Edits to a minibinder against a BMP family ABC transporter substrate-binding protein

The binder covers a surface of loops and neighbouring helices on a BMP family ABC transporter substrate-binding protein from a Chloroflexota bacterium. This surface offers aromatic rings, acidic side chains and exposed backbone. All structures here are computed, as are the binding outcomes drawn from them; nothing is measured.

Target sequence: MARVGMEGWWALLLLMAGLMAACGEPGAAPDSAKTHVCIATNADGLASHTFNQLAITGARGAGAQVQIVASHATSDYLSSLQRCATAHPDLVIAISPDMATAVWRAAQLHQTQRFALVDATPIDDNGQPVDLGNVADLLFKQQEPAYLVGALAGLMEKEKVGNASHNVLGILGANHGPAVDPYIAGFIAGARSTDPGVIVKLTYSDSQDPAFCKQLGITQISGGADIVFEVTGRCASGYIDAAYDASVYAIGSNNDEAFVSPAVITSALKRVDHVVGLTVQRLEAGQFRGGQQIFSVQEDATGFTMPSSIVPQDVINQVLDIRVKIRNGVIVPPDTIPPGV

Starting design, a minibinder of 94 residues: MFSAKEREDLWHYFARTVSENRNLLGDPSEPVSEETFERGVEELTRALRANEKLRGISEERIRRLSREFLRLYREHGGDLLSEELKREFKEVLR

Structure prediction before any mutation:
Amino acid sequence: MARVGMEGWWALLLLMAGLMAACGEPGAAPDSAKTHVCIATNADGLASHTFNQLAITGARGAGAQVQIVASHATSDYLSSLQRCATAHPDLVIAISPDMATAVWRAAQLHQTQRFALVDATPIDDNGQPVDLGNVADLLFKQQEPAYLVGALAGLMEKEKVGNASHNVLGILGANHGPAVDPYIAGFIAGARSTDPGVIVKLTYSDSQDPAFCKQLGITQISGGADIVFEVTGRCASGYIDAAYDASVYAIGSNNDEAFVSPAVITSALKRVDHVVGLTVQRLEAGQFRGGQQIFSVQEDATGFTMPSSIVPQDVINQVLDIRVKIRNGVIVPPDTIPPGV
Amino acid sequence: MFSAKEREDLWHYFARTVSENRNLLGDPSEPVSEETFERGVEELTRALRANEKLRGISEERIRRLSREFLRLYREHGGDLLSEELKREFKEVLR
């Protein structure tokens, strides 16, 4: 059945074929059956800001039928992935680095099943990254959204917006490595591009305890920081609290963190819903492949949240213009931290 | 009676605490039983009572607010970014 069935001679050909289908059943027409996607969540829950919910939204937005297998703890991850695989969906989606080893195991146990892993590469029992032919690693150029919010921070300092008057930025990273350092590199470069004189105070936390990260924030703020950027995990709320208590500003990472505190003026985004939607579309087009797939502003996979009303519209407009320049290759955000930071 | 600033702050403390205490309403694939809902209310209340910023509010009042928050949170599909959820909870705080 051609989709041109309402116009032209193709519709007539398909009507002739319909006379022969009386005995069977619904093999009517070749089917546009929905792509079946099973999402095995990590333990972060299904609130709208989570990568779990963004993956669900992205798959549904692409027209997939979505099955959800919720995990409540790390110990559930392998069984959740295997429950998905035994349903034989067109794709099993796993979420975030904490599922990376479970995906490595499940994909080897189910070598004909296609998997996608959001924001990580599979990791073996020895902690080593492994590319698997049946796993698409859905990765982001996180230096891009970091560059955008860094440029925003630099403009706010240069224009002395609100309480951003000291020309000092704080950064807290969870650890050294590919998940964190490109965010930091992009942020520094963005801030320096709009405010070359800006001072940056970079700290790495040895703990995910919110109270520990709060003390690191207090130290940076007492040293003059009045916009802080977190690239942490569970301890982010403590660092953001330090900003709130001091009446200065914070910038989130990965997802929209506006609900965390009034101090959050914007967040650097990984648009998991866009990336999952594209992956479903590529699968439907016969273009699924295993290995690393790095998404960028080109796929609208990175950005920043609509800033709070404290951020002037002219700052927002300049950052949006920078995003266009990143998309066009005029600006290439770095992914390595410069020496001497 | 809470001021406008206090209502904004309380919204953020409740929303953040729910985010940090995943799956307060049990398995998301299951209907929420009355027992599960009330357990979620008690767990949220306990977590909020640990917050020094809230120690000026009685446990009984925090429990009532926790029940209202989780009711609205559920009605809005667990969407902590919903402006309608935020507005409706801030009305509860008036």

In the starting design, the binder's first helix lies across target Y244 and F259, with binder R16 forming a salt bridge to target D241. The following loop reaches target D44, L46 and H72. A later binder loop, residues 78 to 81, meets target S48, D256 and F259.

1. Against the target, the S19Y form is predicted to perform on a par with the starting design. In the first helix, binder S19 hydrogen-bonds to target H49 and rests against F259. The tyrosine keeps the F259 contact, touches target T50 and bonds to N255 instead, an apparently even exchange. S19 stays.

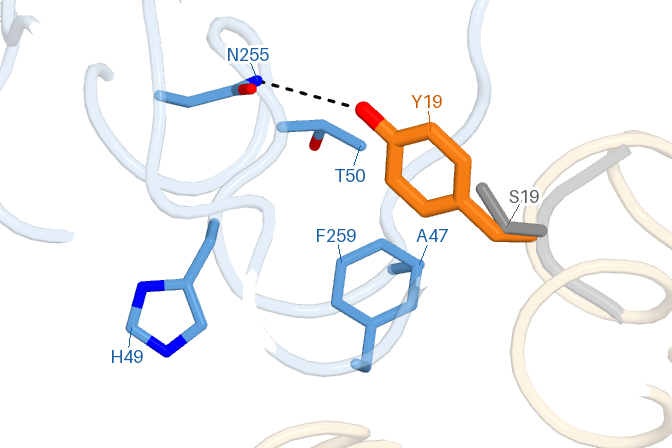
S19Y near target H49, T50, N255 and F259, with the old side chain gray, the new one orange and target residues blue. Throughout, dashed lines are the polar contacts of just the one model drawn; some don't hold up in repeat predictions, and the text doesn't count them.

2. The binder with D9A, R22E and N23Q is a weaker predicted hit than the starting design. Alanine removes a hydrogen bond from the first helix to target Y244, and binder K5 loses its bond there too. In the loop, E22 gives up the salt bridge to target D44, and Q23 no longer bonds to target H72. Any of these losses could contribute, and the edits are dropped.

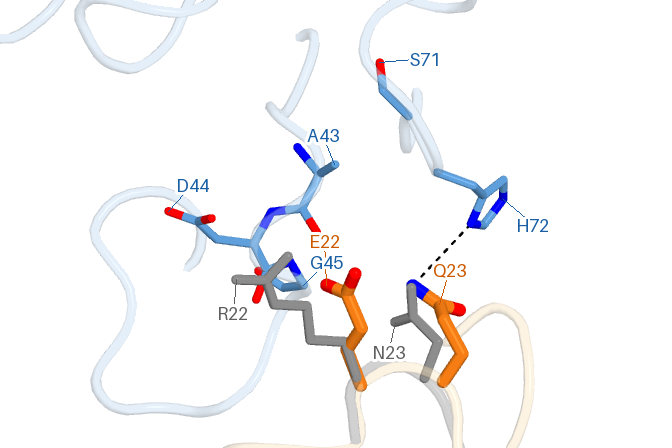
R22E and N23Q near target D44, G45 and H72.

3. Per the model, D27H probably does not alter affinity for the target. Either loop residue lies against target H72, and the histidine's added contact with target A70 brings no evident benefit. D27 stays.

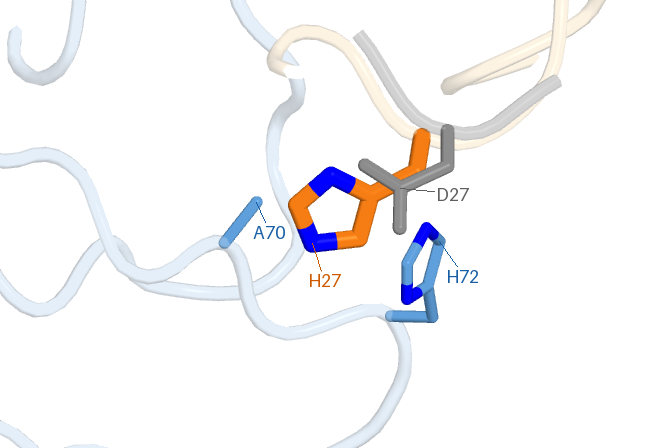
D27H beside target A70 and H72.

4. With L81N, the binder is predicted to outperform the starting design. Leucine at this loop position rests against target D256 and F259. Asparagine keeps those contacts and hydrogen-bonds to the backbone of both residues, so its amide probably satisfies polar groups that a hydrocarbon can only cover. L81N is carried forward in the best design so far.

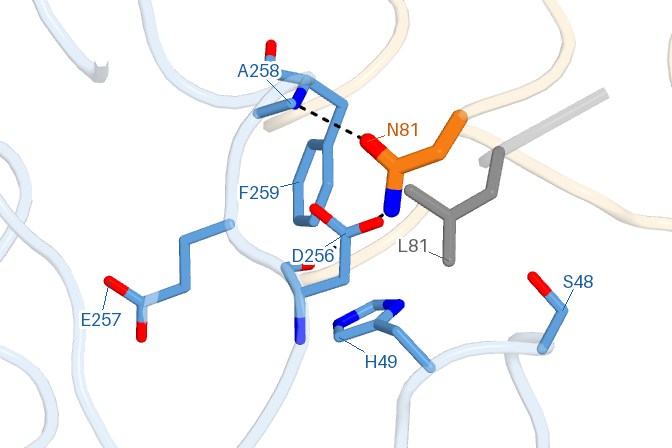
L81N near target S48, H49 and D256 to F259.

5. R22P is expected to leave affinity where it is in the best design so far. Binder R22 now bonds to the backbone of target A43 and touches A43, D44 and G45, whereas proline touches only D44. A stiffer loop may offset the lost contacts. The edit is not kept.

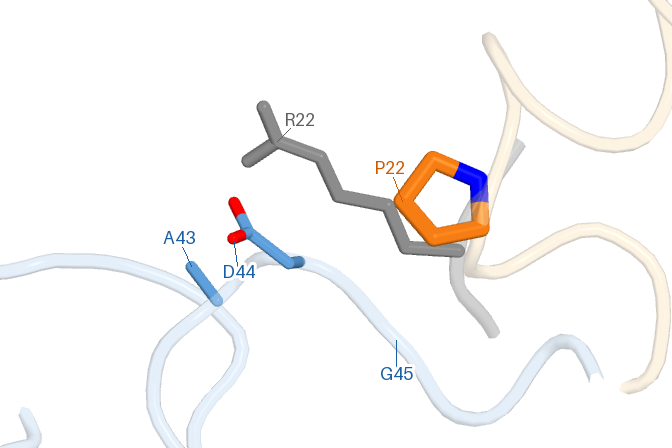
R22P beside target A43, D44 and G45.

6. The R64E variant is modelled as binding about as strongly as the best design so far. Neither side chain at this position in the third helix makes lasting contact with the target, which likely explains why reversing the charge matters little. R64 stays.

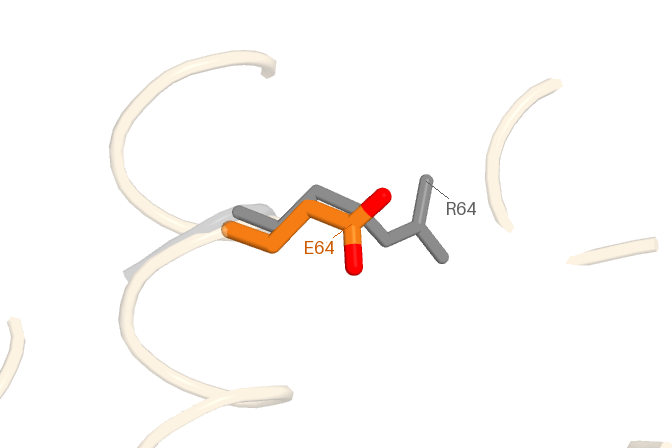
R64E, with no target residue close enough to be drawn.

7. Against the target, the form with R22P, N23D and A50Q is predicted to perform better than the best design so far. Binder P22 touches target D44, D23 keeps the asparagine's hydrogen bond to target H72, and position 50, in the second helix, has no persistent contact before or after. Binder D27 gains a contact with target L46, while R16 loses one with target F259 and the L80 backbone loses its bond to target S48. The loop may settle more favorably, but the contacts do not assign the gain to any one edit. All three are carried forward.

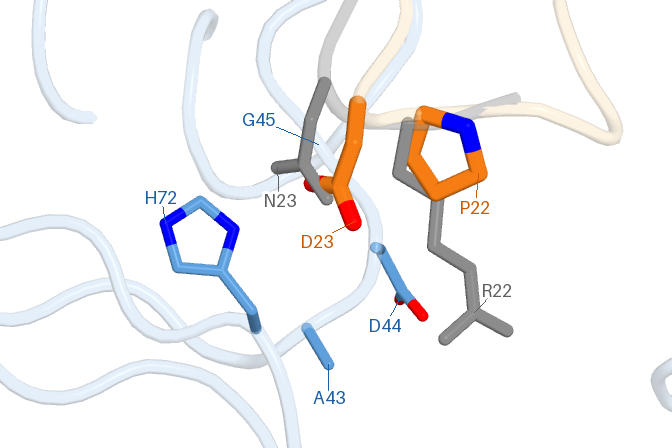
R22P and N23D near target D44 and H72.

8. The binder with S19E, G78N and D79E is a far weaker predicted hit than the best design so far. E19 remains against target F259 but loses the serine's bond to H49, while binder positions 78 and 79 keep their bonds to target S48. Added charge beside an aromatic ring, or strain from replacing a loop glycine, could be responsible. None of the edits is kept.

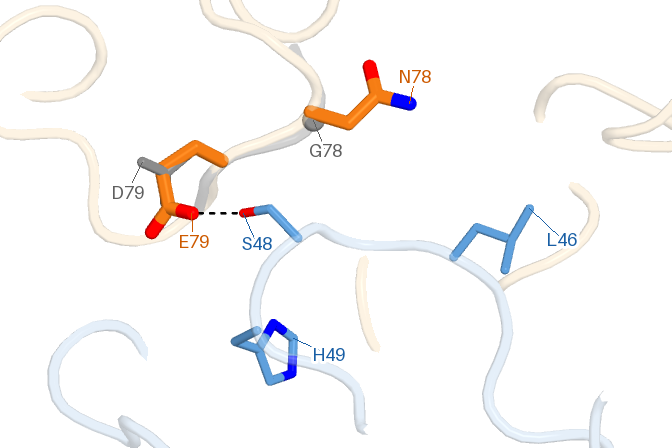
G78N and D79E near target L46, S48 and H49.

9. Per the model, combining P22R, Q50A and N81L probably lowers affinity by a large margin. Binder L81 cannot make the asparagine's bonds to the target backbone at D256 and F259. R22 regains its bond to target A43 but sits near the like-charged target R234, and position 50 remains out of contact. The result agrees with design 4, although the reversions are not separated here. All are dropped.

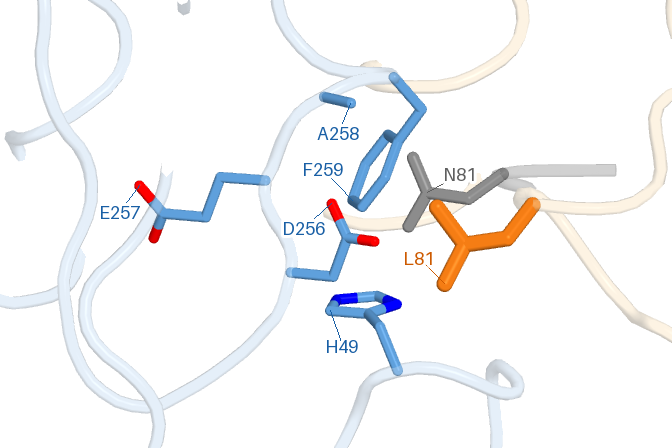
N81L near target H49 and D256 to F259.

10. With W11F, the binder is predicted to outperform the best design so far. Neither ring at this first-helix position holds a contact with the target, so the contacts do not explain the gain. The smaller ring may alter how the helix sits within the binder. W11F is carried forward.

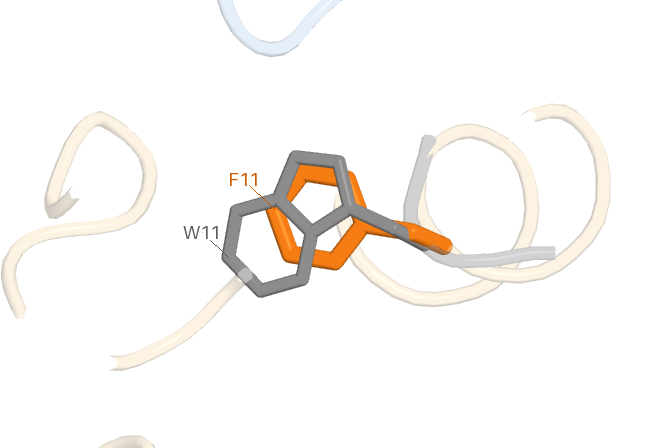
W11F, with no target residue near enough to be shown.

11. Together, E8D, R16E and L80M are expected to weaken affinity greatly. Beforehand, binder E8 touches target P262, L80 touches target F259, and R16 pairs with target D241 while bonding to the V260 backbone. The variant cannot be placed reliably on the target, so its contacts are unknown. Repulsion between E16 and target D241 is a plausible but unisolated cause. The edits are dropped.

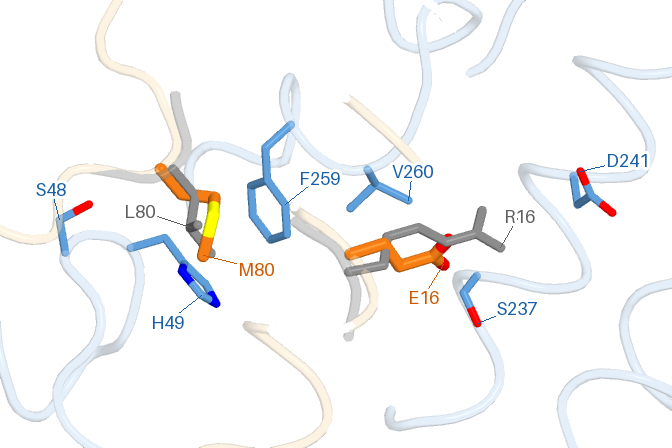
R16E and L80M with target S48, D241, F259 and V260.

12. The D23N variant is computed to bind about as strongly as the best design so far. Both side chains lie against target H72 and hydrogen-bond to it, suggesting that this loop position needs no negative charge. D23 stays.

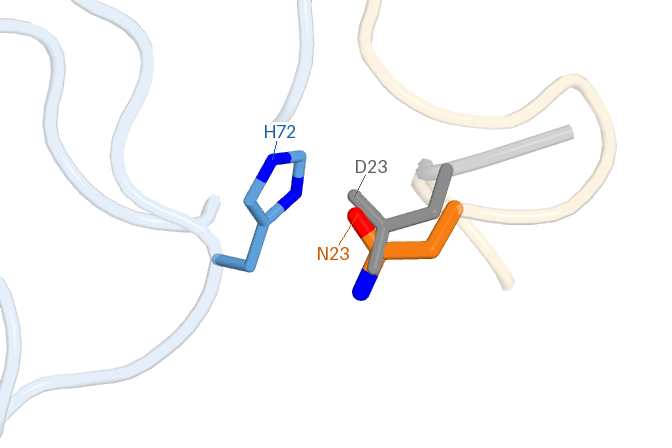
D23N beside target H72.

13. Against the target, the form with D79T, L80F and N81V is predicted to perform far worse than the best design so far. These loop edits replace the side chains that bond to target S48, lean on F259 and engage the backbone of D256, A258 and F259. The new binding arrangement is uncertain. Valine has no side-chain group for hydrogen bonding, but the other edits may also matter. None is kept.

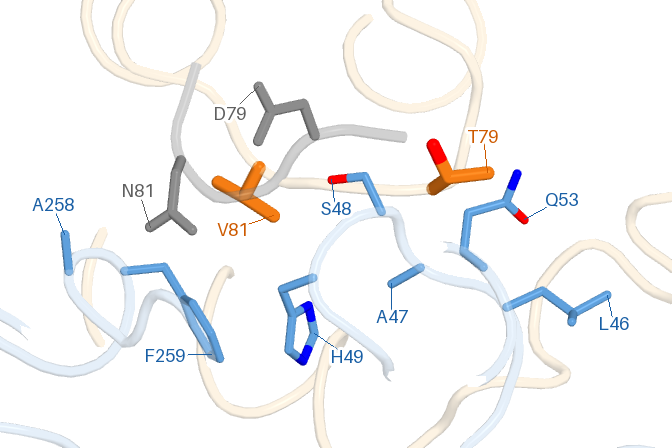
N81V and D79T laid onto the earlier design's pose, near target S48, H49, A258 and F259.

14. The binder with N81M is a far weaker predicted hit than the best design so far. Methionine touches target D256, A258 and F259 but makes none of the asparagine's hydrogen bonds to their backbone. As a lone edit, it points to those bonds as the asparagine's main contribution. N81 stays.

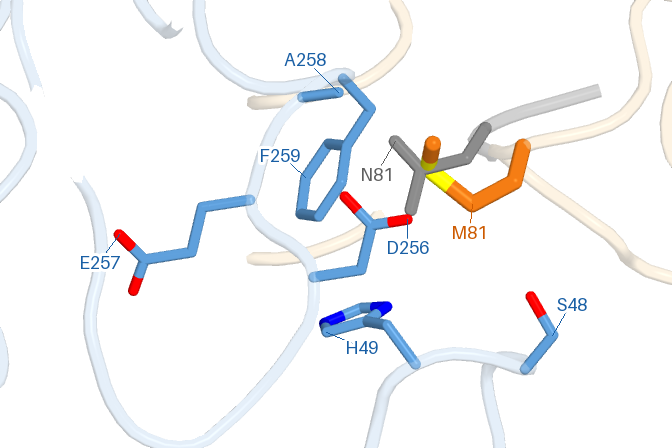
N81M near target D256, A258 and F259.

15. Per the model, N81F probably lowers affinity sharply. The ring contacts target S48, H49, D256 and F259, yet the asparagine's hydrogen bonds vanish, as does the backbone-to-backbone bond between binder G78 and target S48. Broader packing and new polar contacts elsewhere apparently cannot compensate. The edit is dropped.

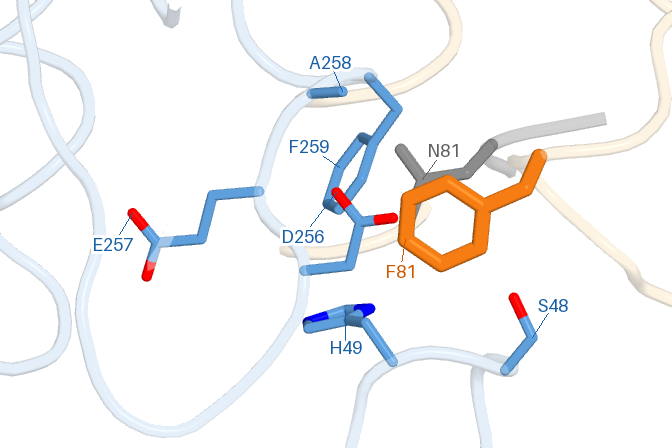
N81F near target S48, H49, D256 and F259.

16. With P28I, D79N and N81M, the binder is predicted to underperform the best design so far by a wide margin. Binder I28 loses the loop proline's contact with target L46, N79 retains the bond to target S48, and M81 again lacks the bonds to the target backbone. Design 14 suggests that N81M could suffice for the decline, leaving the other edits' effects unresolved. None is kept.

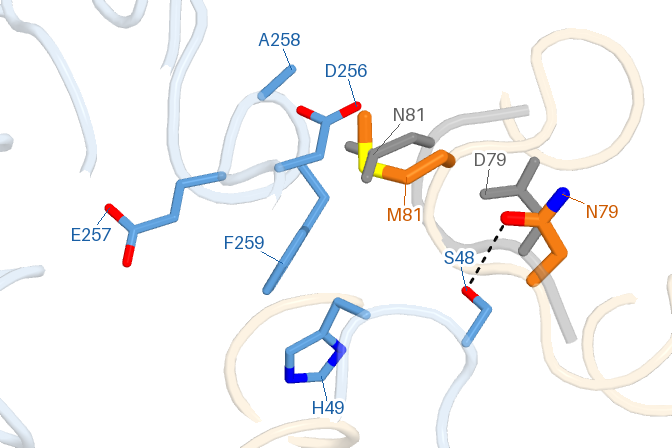
N81M and D79N near target S48, D256, A258 and F259.

17. Together, K5I, R16K and D27V are expected to weaken affinity greatly. Binder K5 only grazes target Y244 and I5 has no lasting contact, while V27 keeps the aspartate's contact with target L46. The clearest change is at binder position 16, where lysine loses both the salt bridge to target D241 and the bond to the V260 backbone. Arginine's longer, forked side chain may be needed to reach both, though no single edit tests this. The edits are dropped.

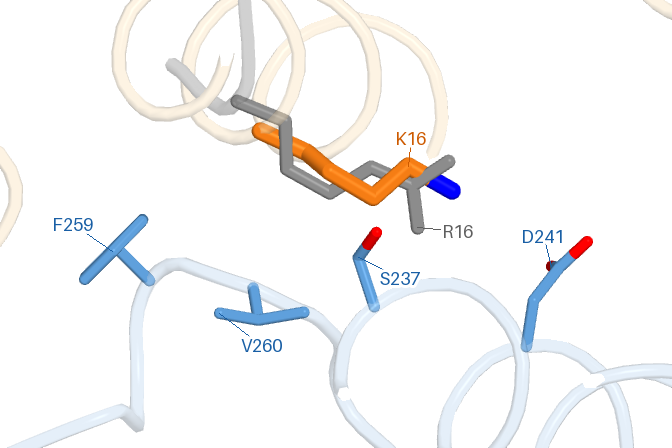
R16K near target S237, D241, F259 and V260.

The best design overall is design 10, which carries W11F, R22P, N23D, A50Q and L81N. It is predicted to bind far better than the starting design, with a confidently modelled interface.

Final sequence: MFSAKEREDLFHYFARTVSENPDLLGDPSEPVSEETFERGVEELTRALRQNEKLRGISEERIRRLSREFLRLYREHGGDLNSEELKREFKEVLR

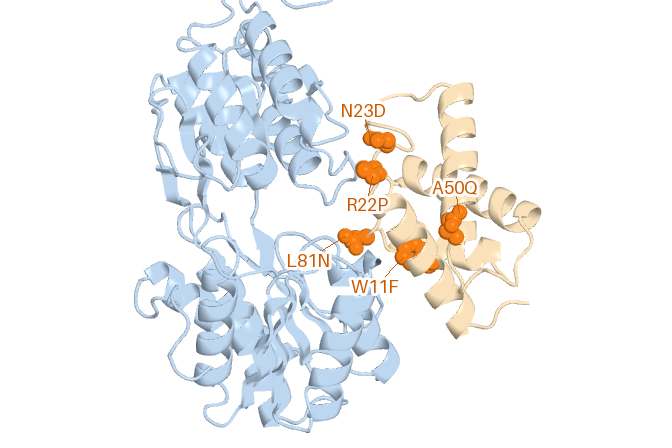
The whole final complex, with the target pale blue, the binder pale orange and side chains that differ from the start as orange spheres.

The predictions favor a binder that surrounds target F259 and hydrogen-bonds to the backbone around it. Binder H12, A15, R16, S19, L80 and N81 all contact that residue. The firmest preference is for asparagine at binder position 81, where leucine, methionine and phenylalanine each fare worse. Arginine appears favored at position 16, between target D241 and V260, although glutamate and lysine are tried only alongside other edits. Phenylalanine is preferred to tryptophan at position 11, without direct contact.

Around this centre, the favored design keeps hydrogen bonds from binder D9 to target Y244, from G78 and D79 to target S48, and from position 23, where aspartate or asparagine serves, to target H72. Binder P22 rests on target D44, and D27 and P28 on target L46. Larger aromatic side chains at binder positions 19 and 27 bring no predicted gain. The predictions argue for caution in reworking the loop from 78 to 81, and above all against trading the hydrogen bonds of N81 for hydrophobic bulk.